Client: The target is an FCP1 homology domain-containing protein from Bacteroidales: MSITNAFRNAFERKMEKNWDKIYVLVDIHDTILKACYEHVESYDYFPMAKEALQELSARQDICLILWSSCYPEKLDSYLGKFEHDGIHFDYVNRNPEVVNTSLACFDDKLYFNVGIDDKFGFDADTDWYEVAEVLNQQ

The starting nanobody, numbered sequentially along its chain: EVQLVESGGGQVETGGSLRLSCQASGSTFSKYTMAWFRQRPGKEREFVATITAYGGGTTYGSSVKGRFTISRDNAKSTVYLQMNSLKPEDTAVYYCYADYLLSESWGQGTQVTVSS

Backbone model:
Amino acid sequence: MSITNAFRNAFERKMEKNWDKIYVLVDIHDTILKACYEHVESYDYFPMAKEALQELSARQDICLILWSSCYPEKLDSYLGKFEHDGIHFDYVNRNPEVVNTSLACFDDKLYFNVGIDDKFGFDADTDWYEVAEVLNQQ
Amino acid sequence: EVQLVESGGGQVETGGSLRLSCQASGSTFSKYTMAWFRQRPGKEREFVATITAYGGGTTYGSSVKGRFTISRDNAKSTVYLQMNSLKPEDTAVYYCYADYLLSESWGQGTQVTVSS
Repeated sequence: MSITNAFRNAFERKMEKNWDKIYVLVDIHDTILKACYEHVESYDYFPMAKEALQELSARQDICLILWSSCYPEKLDSYLGKFEHDGIHFDYVNRNPEVVNTSLACFDDKLYFNVGIDDKFGFDADTDWYEVAEVLNQQ
Repeated sequence: EVQLVESGGGQVETGGSLRLSCQASGSTFSKYTMAWFRQRPGKEREFVATITAYGGGTTYGSSVKGRFTISRDNAKSTVYLQMNSLKPEDTAVYYCYADYLLSESWGQGTQVTVSS
């Protein structure tokens, strides 16, 4: 499934269920920022990643959640960079807006509608263009 | 660390209104996502409403949408919950919540009781 189809399906469900927003998870390394060879930290964005994330941040019908295993110090550094660049995450590694029900437990797997992560098959070199395009159509 | 203090709870008749307040102290209030949760007798804590720091968006739980309104006053470091058309099932302890990305804070709660 392409990232375009993931967003289309999420927005269709949003309309069908009359949701206020969709929830989007985004990882940092090899997704937003290029990993440095030789263990050097990278702050270089993949193509169109900054622009797409700025648009995601600006939409009131999208809840943007940073999903990362980085230690707090490094994560704070990345958040500072993102804020400087006009990218705002609503939560980090949490979704407090969707709580457990009798049929669903989110303690170990937080609720989301779209996942953006190279480990989910996102090609960070090309797919940010698709994200930007699908947001323009919605 | 942010400290949160709720006020405005009390007893009200079905169909009535209440306005809850949550005063925040500590760091920069304007950077926090603020929310209300509640815990009804014998139930787990549930989401009521949120107002984000960025974008200014609001979201409501399905059981309160259209009846409750969340708002914030950054100059007073205060978040509000206007509760209209109250029902007995709205009886709960209401908790203020602040999310500042790498950490979160909870208030101690304020009791709301809606009588028939």

Consultant: Every structure and outcome here is a computed prediction, with no binding measurements behind it.

Client: The first candidate is L102→I in CDR3, where leucine grazes the target's P72 and R94. Would it outcompete the starting design, our template?

Consultant: Plausibly not; they are predicted to be evenly matched. Isoleucine brushes the same residues, so reshaping this marginal contact probably matters little.

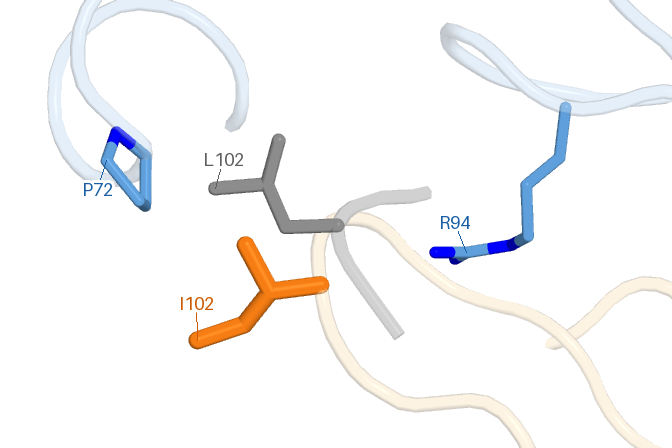
L102→I near target P72 and R94, with the old side chain overlaid in gray, the new one in orange and target residues in blue. Only one of the repeated predictions is pictured each time, with dashes for its possible hydrogen bonds; the description keeps to bonds found in a majority of the models.

Client: In CDR2, T52 lightly touches target D90; in CDR3, D99 packs against Y91 and forms a salt bridge with R94. Is complex formation favoured by T52→W + D99→E?

Consultant: Disfavoured, in the prediction. Neither new residue keeps a steady contact, and the binder shifts. Both are larger and may fit poorly, but their effects can't be separated.

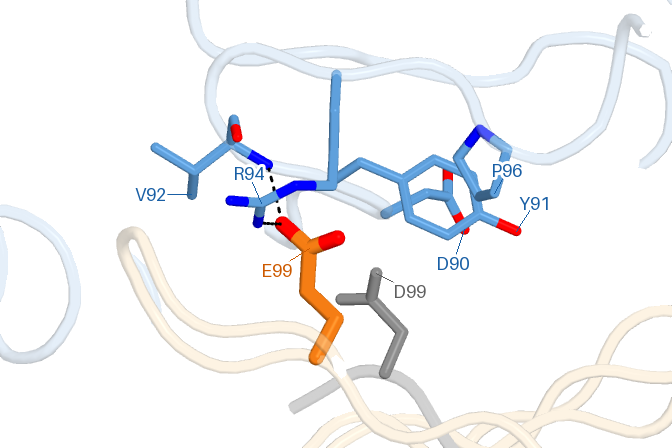
D99→E with target D90, Y91 and R94.

Client: T33 in CDR1 skims target D90 and Y91, while G55 in CDR2 makes no steady contact. Would swapping to T33→I + G55→E improve our hit?

Consultant: No, it's a predicted setback. I33 packs against D90 and Y91, and E55 finds no partner. Losing threonine's hydroxyl or glycine's flexibility could be responsible.

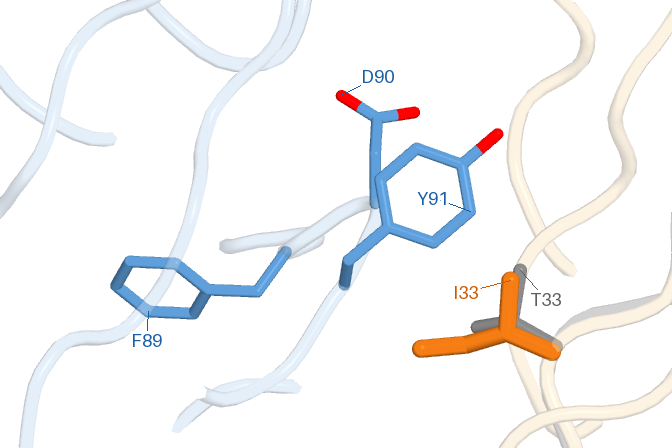
T33→I overlaid beside target F89, D90 and Y91.

Client: Back to L102 and its faint contact with target P72 and R94. How would you characterise L102→R?

Consultant: Neutral: predicted binding is unaltered. Arginine rests against P72, but its charge gains no salt bridge, which may explain the lack of benefit.

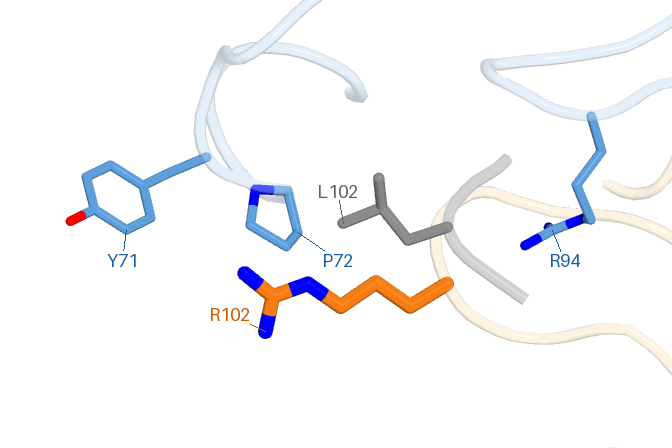
L102→R overlaid beside target Y71, P72 and R94.

Client: L101 in CDR3 hydrogen-bonds through its backbone to target R94. Does L101→M lose affinity?

Consultant: No, predicted affinity is preserved. Methionine keeps that bond and lies against P72, L75, D76 and L79. This largely hydrophobic patch suits it, though its flexibility may offset the added packing.

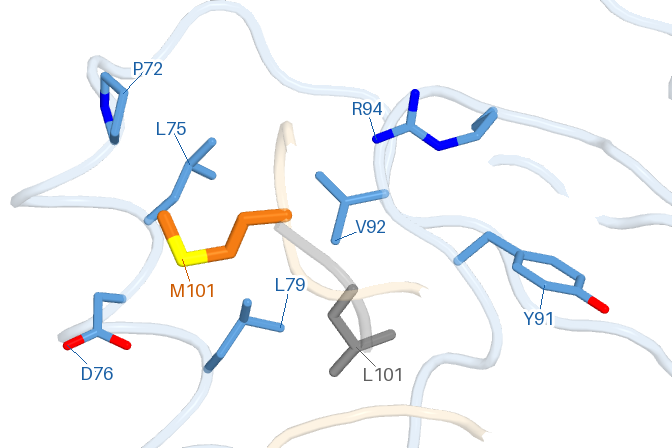
L101→M with target P72, L75, D76, L79 and R94.

Client: Would L101→I, at that same backbone link to target R94, outcompete the template?

Consultant: Yes, the prediction suggests it would, so it becomes the template. Isoleucine keeps the bond and touches the same patch as methionine. Elsewhere, binder T52 now packs against D90, and D99 hydrogen-bonds to the target's V92 backbone. I infer that the stiffer, beta-branched side chain seats the loop better.

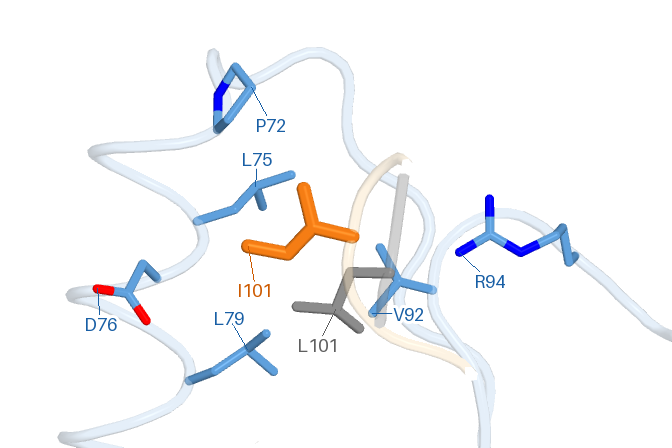
L101→I overlaid beside target P72, L75, D76, L79 and R94.

Client: Y100 in CDR3 hydrogen-bonds to target D76. Is complex formation favoured by Y100→R?

Consultant: It is predicted to be disfavoured, although arginine forms a salt bridge with D76. That pairing may not repay the cost of shedding water and ordering a flexible side chain.

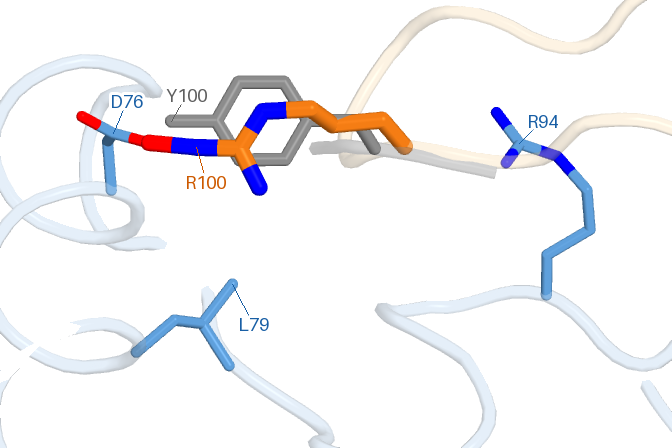
Y100→R with target D76, L79 and R94.

Client: Y97, at the base of CDR3, packs against target Y91 and P96. Would Y97→V improve our hit?

Consultant: No, it's a large predicted setback, and no reliable binding arrangement emerges. Valine is probably too short to replace the ring, though there are no trustworthy contacts to confirm that.

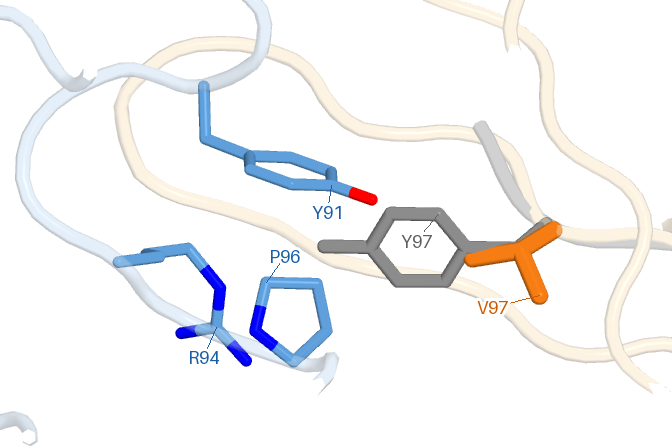
Y97→V with target Y91, R94 and P96.

Client: How would you characterise Y97→F, at the same contact with target Y91 and P96?

Consultant: Strongly unfavourable: predicted binding suffers badly. The ring still meets both residues, and binder D99 and Y100 gain contacts with R94. However, T52 loses target D90, T59 loses Q60 and I101 loses L79. The hydroxyl seems to matter, but the contacts don't show why.

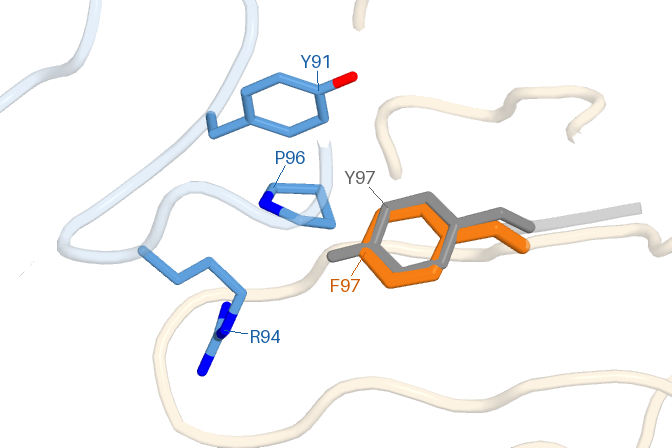
Y97→F with target Y91, R94 and P96.

Client: T52 now packs against target H88 and D90, and L102 against P72. Does T52→V + L102→F lose affinity?

Consultant: Yes, predicted affinity falls sharply, and the binder can't be placed with confidence. The missing hydroxyl at 52, the bulky ring at 102 or both could be responsible.

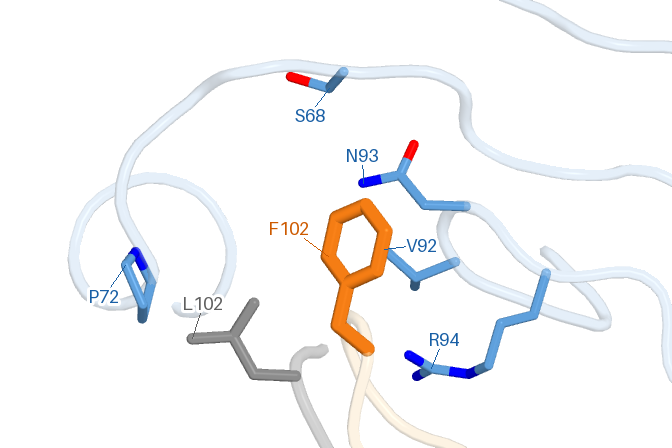
L102→F laid onto the template's pose, near target P72, V92 and R94.

Client: D99 touches target Y91, bonds to the V92 backbone and pairs with R94, while L102 rests on P72. Would D99→I + L102→I outcompete the template?

Consultant: No, it is predicted to lose by a wide margin. I99 packs against Y91 and R94, and I102 against R94. Binder I101 and S103 lose their backbone bonds to R94, and Y97 loses Y91. L102→I was neutral on the earlier template, so I suspect the nonpolar residue at 99, though it isn't isolated here.

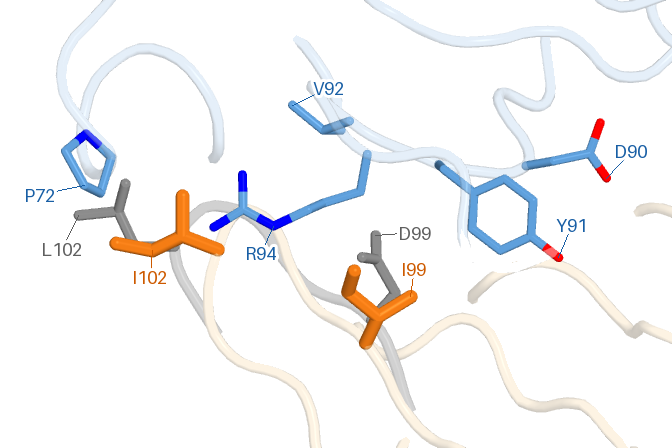
D99→I + L102→I with target P72, Y91, V92 and R94.

Client: A53 in CDR2 only just reaches target E83. Is complex formation favoured by A53→Y?

Consultant: Disfavoured, by prediction. Tyrosine packs against E83, but the binder's framework residues E44 and F47 lose target V99 and K21 respectively, and D99 loses its bond to V92. The rigid ring may nudge the binder out of position.

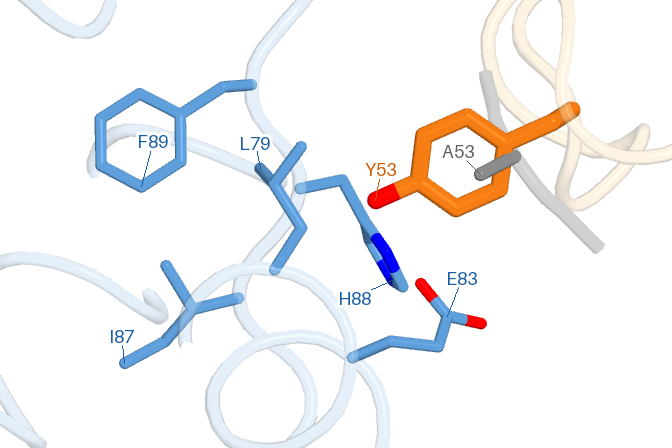
A53→Y with target L79, E83 and H88.

Client: Its neighbour Y54 packs against target E83. Would Y54→R improve our hit?

Consultant: No, a setback is expected. Arginine touches E83 without forming a salt bridge, while binder T52 loses D90, D99 loses V92 and S103 loses its backbone bond to R94. Tyrosine's flat ring may support the loop better.

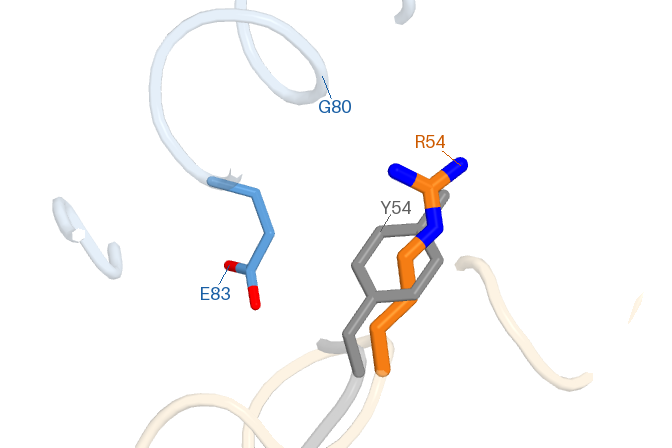
Y54→R with target G80 and E83.

Client: G57 in CDR2 grazes target H88, and D99 contacts Y91, V92 and R94. How would you characterise G57→K + D99→S?

Consultant: Favourable: predicted binding improves, and both mutations enter the template. Binder K57 forms a salt bridge with D90, packs against the target's S57 and H88, and hydrogen-bonds to the backbone of its S57, R59 and I62. S99 hydrogen-bonds to R94, so a salt bridge there is dispensable in this pairing. Binder Y100 gains packing against D76, while T59 loses Q60 and S103 loses R94. Lysine's amine, nestled among oxygen atoms, plausibly drives the gain, but neither mutation is assessed alone.

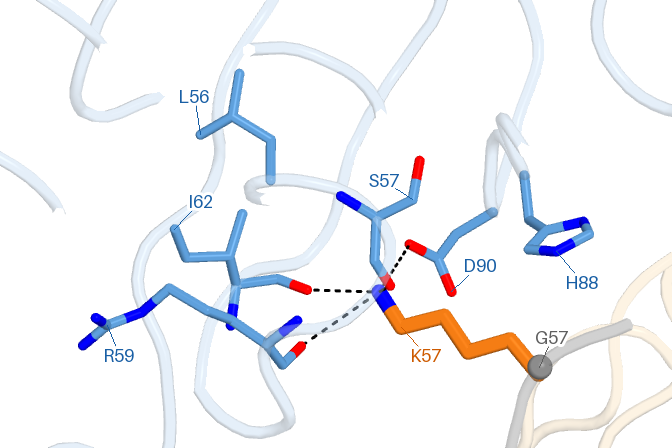
G57→K with target S57, R59, I62, H88 and D90.

Client: A53 still has only a light touch on target E83. Does A53→M lose affinity?

Consultant: No, it gains predicted affinity and becomes the template. Methionine packs against L79 and E83, and binder G56 gains a backbone hydrogen bond to H88. A flexible chain may settle where tyrosine's ring could not, although tyrosine was assessed on an earlier template.

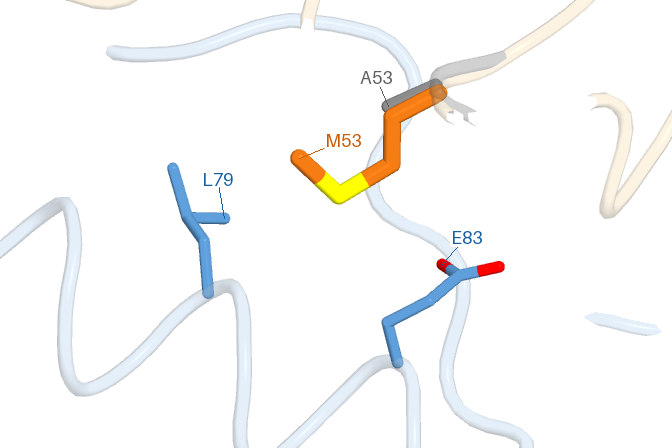
A53→M with target L79 and E83.

Client: Which design is best overall?

Consultant: The one carrying A53→M + G57→K + D99→S + L101→I, which is predicted to bind far better than the start, with a confidently modelled interface: EVQLVESGGGQVETGGSLRLSCQASGSTFSKYTMAWFRQRPGKEREFVATITMYGGKTTYGSSVKGRFTISRDNAKSTVYLQMNSLKPEDTAVYYCYASYILSESWGQGTQVTVSS

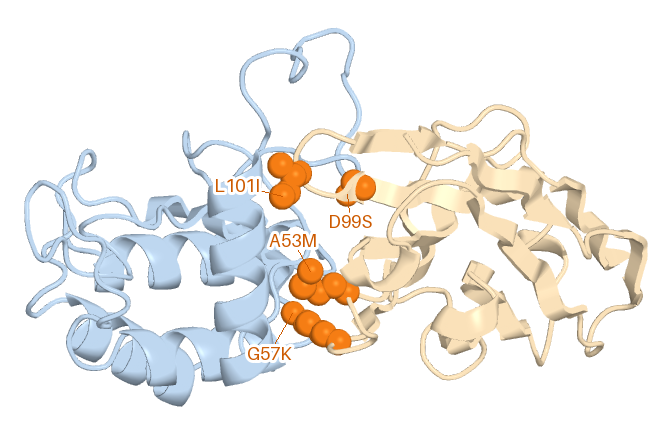
The final complex, with the target in pale blue, the binder in pale orange and side chains that differ from the start as orange spheres.

Client: What does this target want from a binder?

Consultant: The predictions favour hydrophobic side chains against its helical patch: branched I101 on P72, L75 and L79, and flexible M53 on L79 and E83. They favour K57 reaching the target's D90 and nearby backbone, accompanied by a small polar residue at binder position 99. Target R94 is held by the binder's I101 backbone and a salt bridge from E104. Binder K31 pairs with D76, T33 bonds to the D90 backbone, and framework F37 and F47 cover P96, E97 and K21 between them.

They also favour keeping the binder's tyrosines: Y97 on Y91 and P96, Y100 on D76, and Y54 near E83. Position 102 accepts isoleucine or arginine without benefit. Avoid valine or phenylalanine at 97, tyrosine at 53, and arginine at 54 or 100, despite the nearby acids. Replacing T33 or T52, or putting glutamate or isoleucine at 99, also looks risky, though that evidence comes only from paired mutations.